The starting design is an antibody Fv that sits against a largely helical patch of the CI protein. Its heavy chain (HC) supplies most of the interface through CDR-H2 and CDR-H3, and its light chain (LC) contributes through CDR-L3.

Target: MRTETIGDRIRARRKELHLTQKELAAKVGVSNVAISQWEKDETAPKGDNLLKLTDALGCNPIYILHGED

Starting design: VH: QVQLVESGGGVVQPGRSLRLSCAASGFTFGDRAMHWVRQAPGKGLEWVAVISHLGLLTYSVDSVKGRFTISRDNSKNTLFLQMNSLRAEDTAVYYCAKNAKYSYYSSALDVWGQGTTVTVSS VL: QSVLTQPPSVSAAPGQKVTISCSGSSSKIGRRYVSWYQQLPGTAPKLLIYDNSKRPSGIPDRFSGSKSGTSTTLGITGLQTGDEADYYCGTLLRSPGTYVFGGGTKLTVL

Structure prediction before any mutation:
């Protein structure tokens, strides 16, 4: 059984908000590729990108990083 | 001291528009999500809308979707509610309220304004 | 219909204890933290309890909160006539990320 990842939480929250990857990328100010890479756990959001991402998703950075609410 | 002061309420005819403002002081406004909450005469509290601390997420109750727009100007420490196509059922006291914690993810609205009254009647 | 259900009214005599329940009627409430608000007549709501059981600075310890499952309770001991108010529970729903209040409970101190 696979443990929930940073990418899993980003994708789940994005889908709850009915956002495409392109729409989320525009809100955060990054490329579509950056969103795809984060959701696949190929890279992780950091710094300002983490702050904008969590603002756009309406969640705590701690939740995205660790899965705690 | 943390303070929220609403303004812009009034008496208007149905179909008209009003813009409410909420001036914030005593805290770092851009670090907090902000809410509008209303209360019709003799009724309970009804949540209206939220805006995230950078403004990248907004959401509102279904009954006002497409008519009301929440916004903020963090450089002026001000929250707004643009209310279009007003209806009699929008008659209420409108409060702005501050989320207690950094980021959106808190259930606590820890500071409230005193409210501004909107009356929609002909 | 409110997602959070509260009794419409409760009453007790000065000095007594009262409890006000707030229960979820939806799976969306689950592990949510609940806040309680006091609204004295003619005034704005004021945060009374947060994170189910914590008191903000300035709230006396005769106000308490607890949670069991999807049900949350506000307790008030040593009732005073000044406690006569409407009380609301509230929580942030995870999806679609909205806030909800219970229907409110009117406390009468007799």
């Amino acid at each position: 059984m696979r443990t929930e990842t940073i990418g899993d939480r980003i994708r789940a929250r994005r889908k709850e908000l009915h956002l495409t990857q392109k729409e989320l990328a525009a809100k955060v100010g990054v490329s579509n590729v950056a969103i795809s890479q984060w959701e696949k756990d190929e890279t992780a959001p950091k710094g300002d990108n983490l702050l904008k991402l969590t603002d756009a998703l309406g969640c705590n950075p701690i939740y995205i990083l660790h899965g705690e609410d | 001291q943390v303070q929220l002061v609403e303004s812009g309420g009034g008496v208007v005819q149905p179909g008209r528009s009003l813009r409410l403002s909420c001036a914030a002081s005593g805290f770092t406004f851009g670090d907090r999500a902000m809410h509008w909450v209303r209360q019709a005469p003799g009724k309970g509290l009804e949540w209206v809308a939220v805006i995230s601390h950078l403004g990248l997420l907004t959401y509102s109750v279904d009954s006002v979707k497409g008519r009301f727009t929440i916004s903020r100007d963090n450089s002026k420490n001000t929250l707004f509610l643009q209310m279009n196509s007003l209806r009699a059922e929008d008659t209420a006291v409108y409060y702005c309220a501050k989320n207690a914690k950094y980021s959106y993810y808190s259930s606590a609205l820890d500071v409230w304004g005193q409210g501004t009254t909107v009356t929609v009647s002909s | 219909q409110s997602v959070l259900t509260q009794p419409p009214s409760v009453s007790a005599a000065p000095g007594q204890k009262v409890t006000i329940s707030c229960s979820g009627s939806s799976s969306k409430i689950g592990r949510r933290y609940v806040s309680w608000y006091q609204q004295l007549p003619g005034t704005a709501p004021k945060l009374l309890i947060y994170d189910n059981s914590k008191r903000p600075s300035g709230i006396p310890d005769r106000f308490s909160g607890s949670k069991s499952g999807t049900s949350t309770t506000l307790g008030i001991t040593g009732l005073q006539t000044g406690d006569e108010a409407d009380y609301y529970c509230g929580t942030l729903l995870r999806s679609p990320g909205t806030y909800v209040f219970g229907g409110g409970t009117k406390l009468t101190v007799l």

Every structure and effect on binding here is computed, not measured. Numbering runs sequentially along each chain.

In CDR-H2, HC S52 and the backbone of H53, L54 and L56 hydrogen-bond to target D55, while the loop's leucines lie against target K52 and A56. In CDR-H3, HC Y104 meets target G58, and HC Y105 meets target C59 and D69. LC R94 and S95 reach target R13 and E16, respectively.

Here is the prediction for HC Y102W with HC Y104F: binding is down. In the current lead, HC Y102 grazes target L51 and HC Y104 rests on target G58. Enlarging one ring and removing the other's hydroxyl leaves no reliable pose, and the two effects cannot be separated.

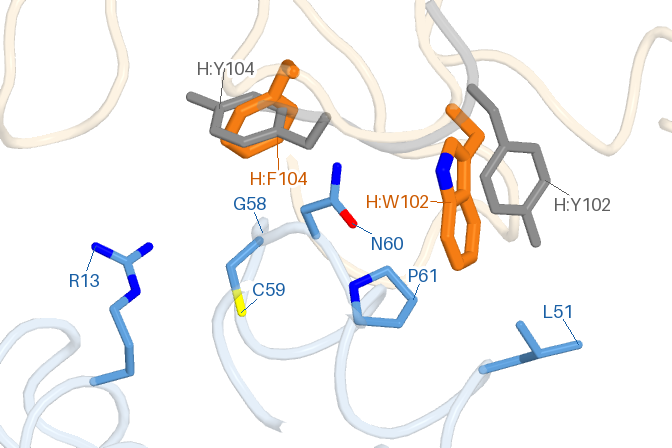
HC Y102W and Y104F near target L51, G58 and C59, with old side chains gray, new ones orange and target residues blue. Each close-up shows one of several predicted models, with close polar atoms joined by dashes; the discussion ignores those that don't recur across predictions.

Carrying HC Y105S and LC S95P, the binder is predicted to bind like the current lead. The small serine gives up the tyrosine's packing on target C59 and only brushes D69, while the proline loosens the contact with target E16. Those contacts seem dispensable in this setting, but the variant is not kept.

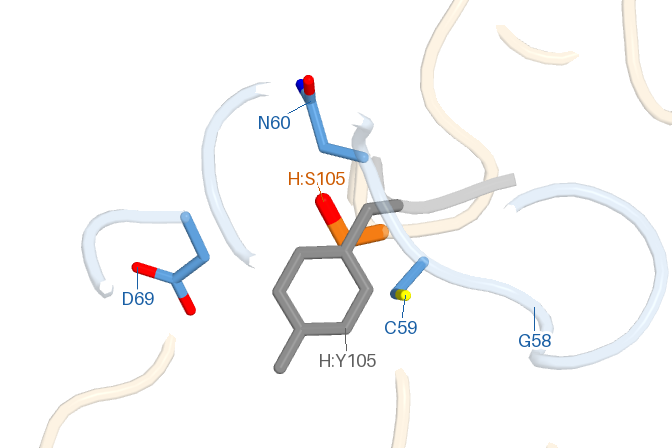
HC Y105S beside target G58, C59, N60 and D69.

Under the variant with HC L56I and LC Y99W, interaction with the target is expected to be disfavoured. HC L56 lies against target K52, D55 and A56 and makes backbone hydrogen bonds to K27 and D55, whereas LC Y99 has no lasting contact. The variant cannot be placed confidently. Isoleucine's branch near the backbone may disturb that fit, though the tryptophan could also be responsible.

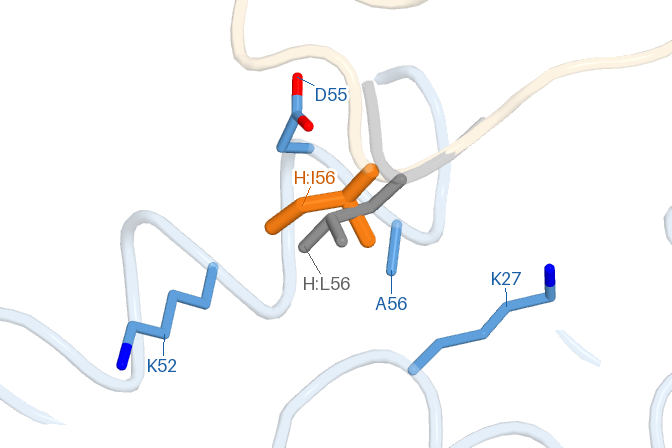
HC L56I among target K27, K52, D55 and A56.

As for LC T98R, the modelled binder ends up binding about as well as before. Neither residue at this CDR-L3 position engages the target steadily, so the added charge apparently finds no partner. Threonine stays.

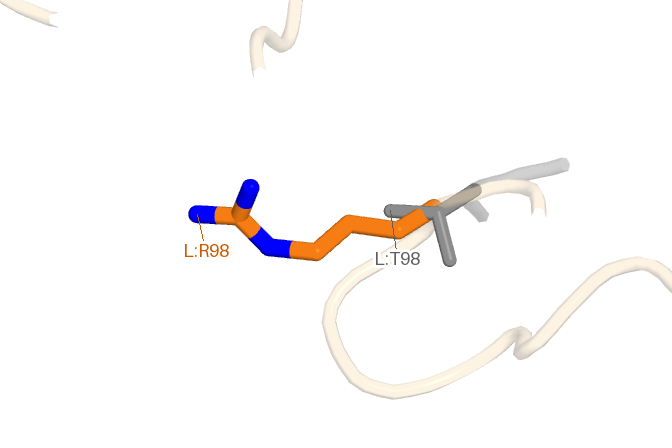
LC T98R, with no target residue close enough to show.

With LC P96L, predicted binding weakens. The proline only skims target L17, yet the leucine variant has no dependable pose. So light a contact does not explain the loss; proline's rigidity may help shape CDR-L3.

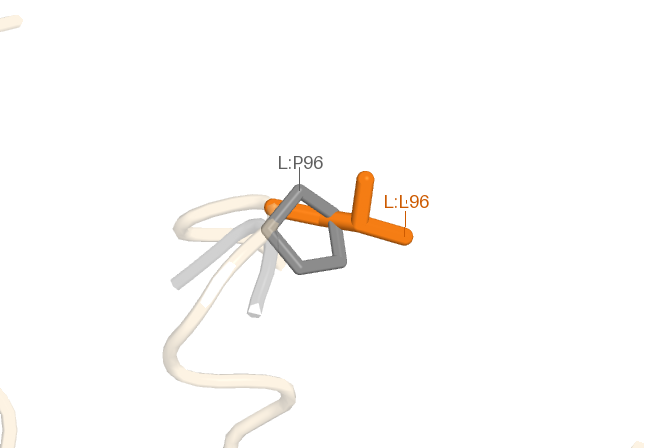
LC P96L, with no target residue within drawing range.

With HC Y104E and LC S95K in place, the binder is predicted to underperform the current lead. The original residues rest on target G58 and E16, respectively. Lysine could in principle pair with that glutamate, but no trustworthy pose emerges, and either new charge could be the cause.

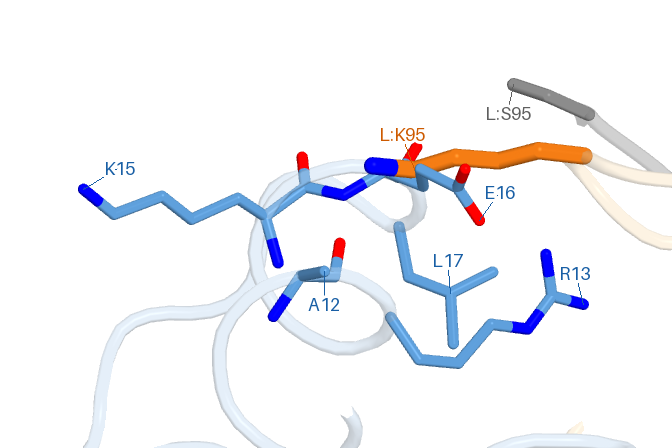
LC S95K overlaid on the earlier pose, near target R13, K15, E16 and L17.

The computed call for HC Y104W is that binding is down. This mutation alone replaces the ring on target G58 with a larger one, and the pose becomes uncertain. Room beside this target loop is probably limited.

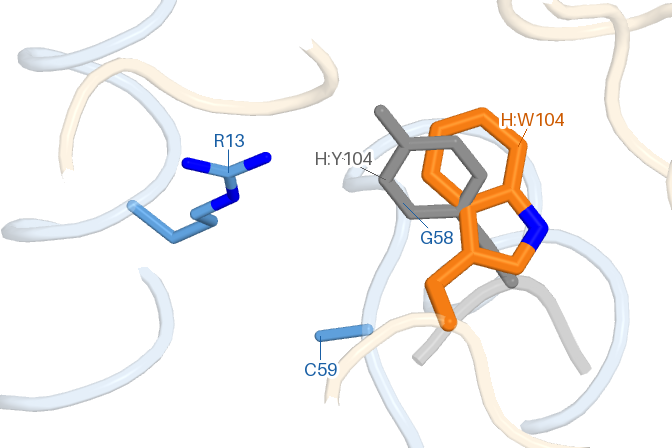
HC Y104W overlaid on the earlier pose, near target R13, G58 and C59.

Carrying HC H53P, the binder is predicted to bind better than the current lead. Histidine packs against target D55 and makes a backbone hydrogen bond to it, while proline keeps only a faint touch. The contacts do not explain the gain, but proline may hold CDR-H2 in a shape that suits the helix. This variant becomes the current lead.

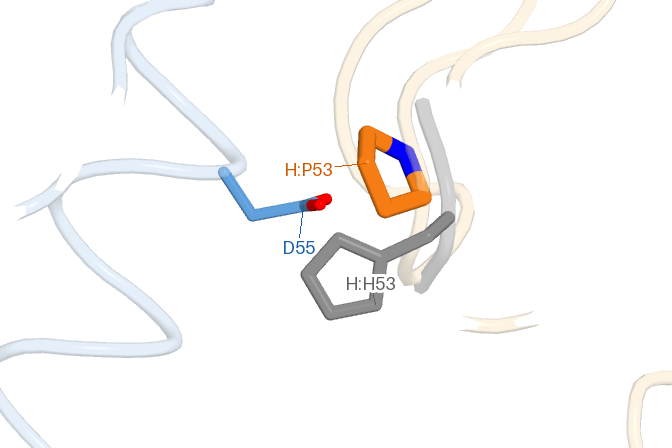
HC H53P beside target D55.

Under the variant with HC S52D and HC S103G, the modelled interaction is strongly disfavoured. HC S52 hydrogen-bonds to target D55 and HC S103 brushes target N60; after the change, no pose is convincing. Aspartate plausibly repels target D55, and glycine may also loosen CDR-H3.

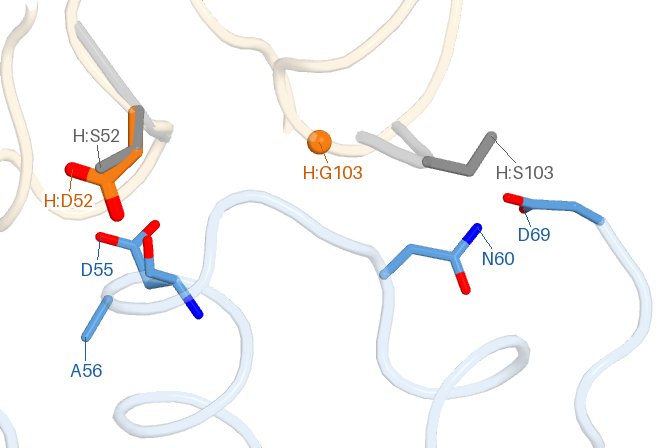
HC S52D and S103G overlaid on the earlier pose, near target D55, A56, N60 and D69.

As for HC Y104G with LC L92W, the binder ends up with better predicted binding. The tyrosine, by now lying on target G58 and C59, gives way to a glycine that just reaches target N60. LC position 92 has no stable target contact before or after. Removing bulk may let CDR-H3 settle against the target loop, though an indirect effect of the tryptophan is also possible. Both mutations are carried forward.

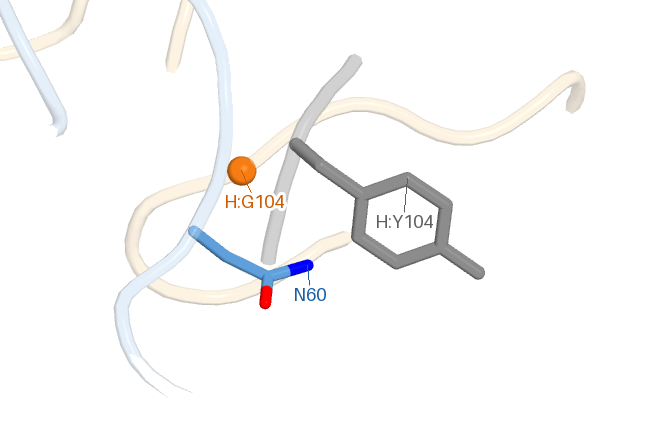
HC Y104G near target N60, with the old binder overlaid on the new pose.

With HC T58K and HC S103L, predicted binding improves greatly. HC S103 has only glancing contacts with target L51, C59, N60 and P61, whereas leucine packs against P61, a good nonpolar match. HC position 58 holds no steady contact as either residue. The leucine is therefore the more visible explanation, although no variant isolates it. Both join the current lead.

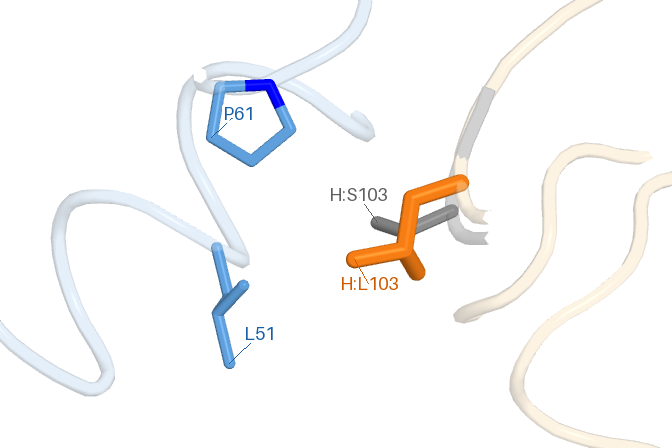
HC S103L beside target L51 and P61.

With HC A33H and HC Y105G in place, the binder is expected to fall far short of the current lead. HC Y105 now covers target G58. Glycine loses that contact, and the histidine, replacing a non-contacting alanine in CDR-H1, only grazes G58. Also lost are the HC K101 salt bridge to target D69, the HC G55 backbone hydrogen bond to target D55, and HC L54 packing on target L51. New contacts from HC L57 to target L17 and L57 do not compensate.

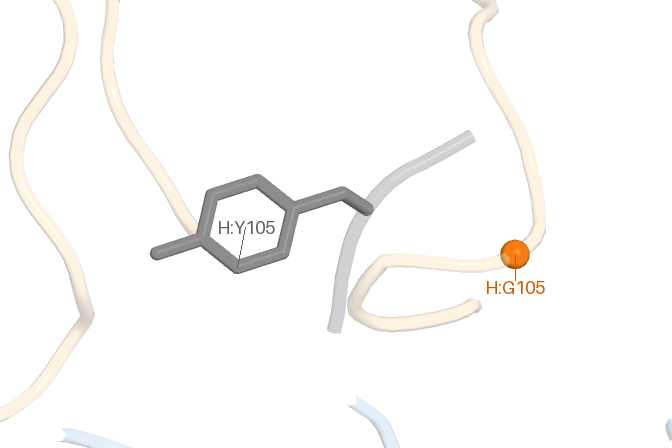
HC Y105G, with no target residue near enough to draw.

Here is the prediction for HC S52D with HC G104I: binding is sharply down. The current lead bonds to target D55 through the serine and skims target N60 with the glycine, while the variant has no reliable placement. Charge repulsion and renewed bulk at HC position 104 are both plausible causes.

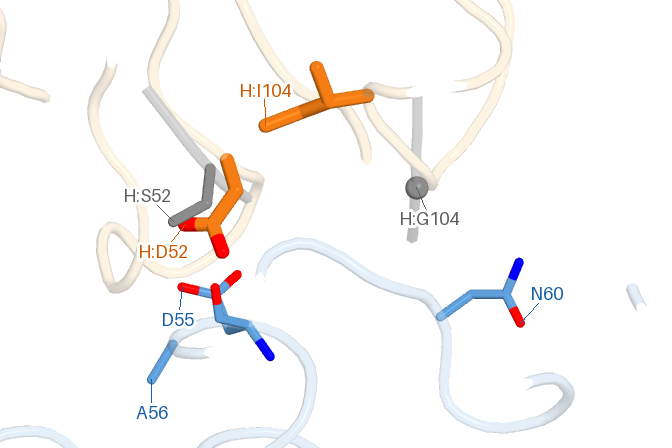
HC S52D and G104I overlaid on the earlier pose, near target D55, A56 and N60.

Carrying HC S52D and HC Y59V, the binder is computed to bind far worse than the current lead. The mutations replace the serine bonded to target D55 and a ring lying on target L17, and the pose is unresolved. Every variant containing HC S52D fares badly, which fits repulsion between aspartates, although it is never tested alone.

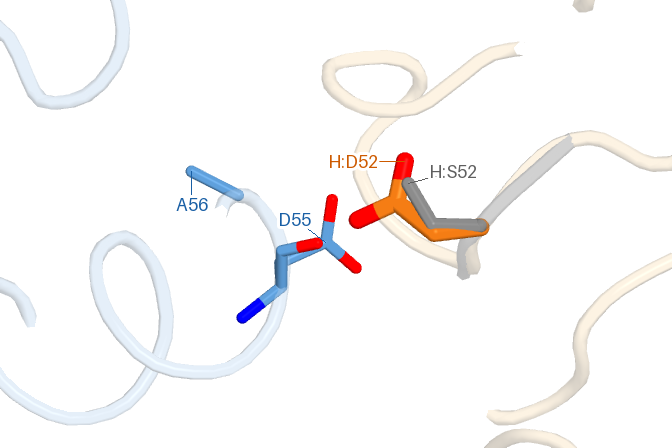
HC S52D overlaid on the earlier pose, beside target D55 and A56.

Under the variant with HC Y105S and LC K28N, interaction is predicted to be heavily disfavoured. Serine loses the packing on target G58, and the salt bridge from HC K101 to target D69 disappears. LC position 28, in CDR-L1, makes no steady contact either way. HC Y105S is tolerated alongside LC S95P in the starting design, so the ring may matter more in the remodelled interface.

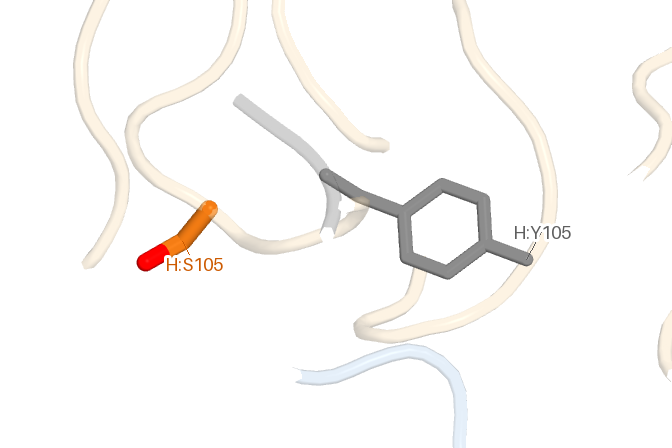
HC Y105S, with no target residue close enough to show.

As for HC L57I with HC Y59V, the modelled binder ends up binding much worse. HC L57 lightly touches target D55 through G58. Isoleucine instead packs on target L17, which valine, unlike the tyrosine, fails to hold. HC L54 loses target L51, and HC G55 loses its bond to target D55. LC R94 also moves away from the like charge of target R13, but any relief appears too small to offset the changes in CDR-H2.

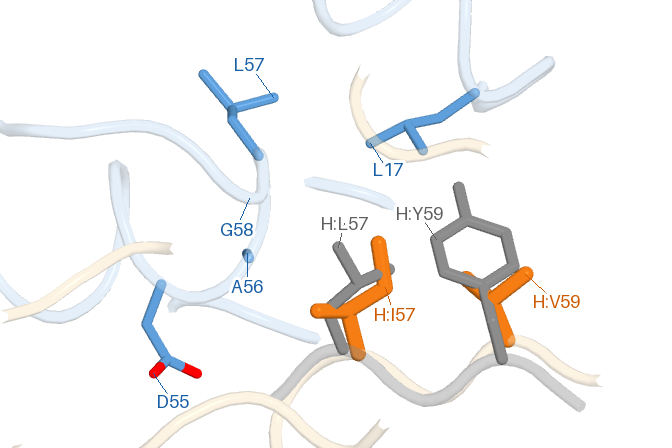
HC L57I and Y59V near target L17, D55, A56, L57 and G58.

With HC Y105N, predicted binding weakens sharply. Asparagine leaves target G58, and HC L54, K101 and L103 lose their contacts with target L51, D69 and P61, respectively. Extra packing by HC S52 on target D55 and by HC L57 on target L17 and L57 does not make up for it. As a single mutation, this suggests that the tyrosine helps seat the wider interface of the current lead.

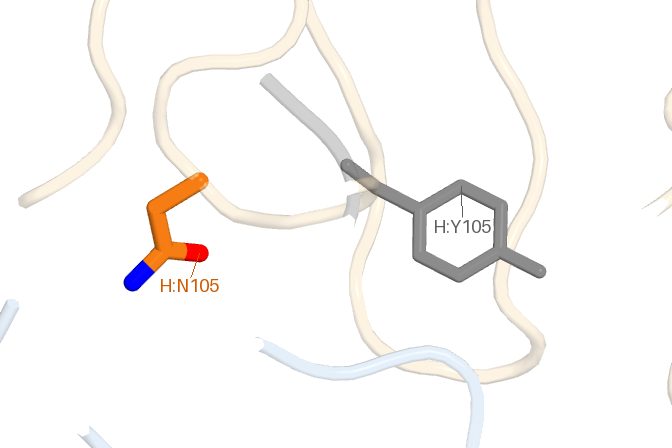
HC Y105N, with no target residue within drawing range.

The best design overall carries HC H53P, T58K, S103L and Y104G with LC L92W. It is predicted to bind far better than the start, and its interface is modelled with confidence.

Final design: VH: QVQLVESGGGVVQPGRSLRLSCAASGFTFGDRAMHWVRQAPGKGLEWVAVISPLGLLKYSVDSVKGRFTISRDNSKNTLFLQMNSLRAEDTAVYYCAKNAKYLGYSSALDVWGQGTTVTVSS VL: QSVLTQPPSVSAAPGQKVTISCSGSSSKIGRRYVSWYQQLPGTAPKLLIYDNSKRPSGIPDRFSGSKSGTSTTLGITGLQTGDEADYYCGTWLRSPGTYVFGGGTKLTVL

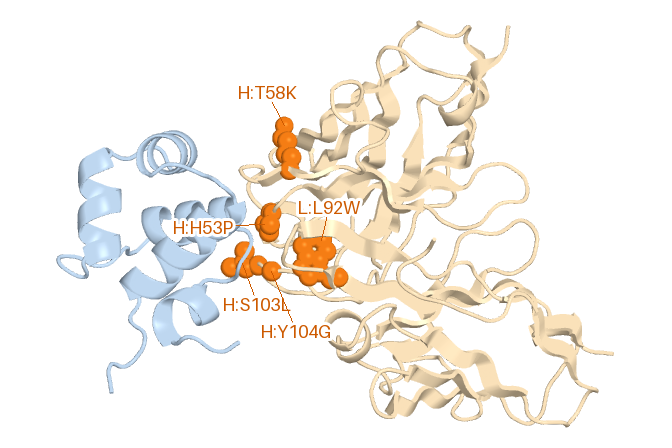
The whole final complex, with the target pale blue, the binder pale orange and side chains that differ from the start as orange spheres.

The predictions favour a binder that surrounds target D55 with neutral hydrogen bonds, from a small hydroxyl at HC S52 and the backbone of HC L54, G55 and L56, with proline at HC position 53. Around these they favour nonpolar packing: HC L54 and L56 along the target helix from L51 to A56, an aromatic HC Y59 on target L17, and an aliphatic HC L103 on target P61. In this arrangement, CDR-H3 does best with glycine at HC position 104 and tyrosine at 105, over target G58. Positive side chains at HC K101 and LC R94 pair with target D69 and E16.

The predictions argue most directly against tryptophan at HC position 104, leucine in place of LC P96, and a small residue at HC position 105 in the final interface. On the evidence of paired mutations only, they also disfavour an acid at HC position 52 and β-branched replacements for HC L56, L57 and Y59.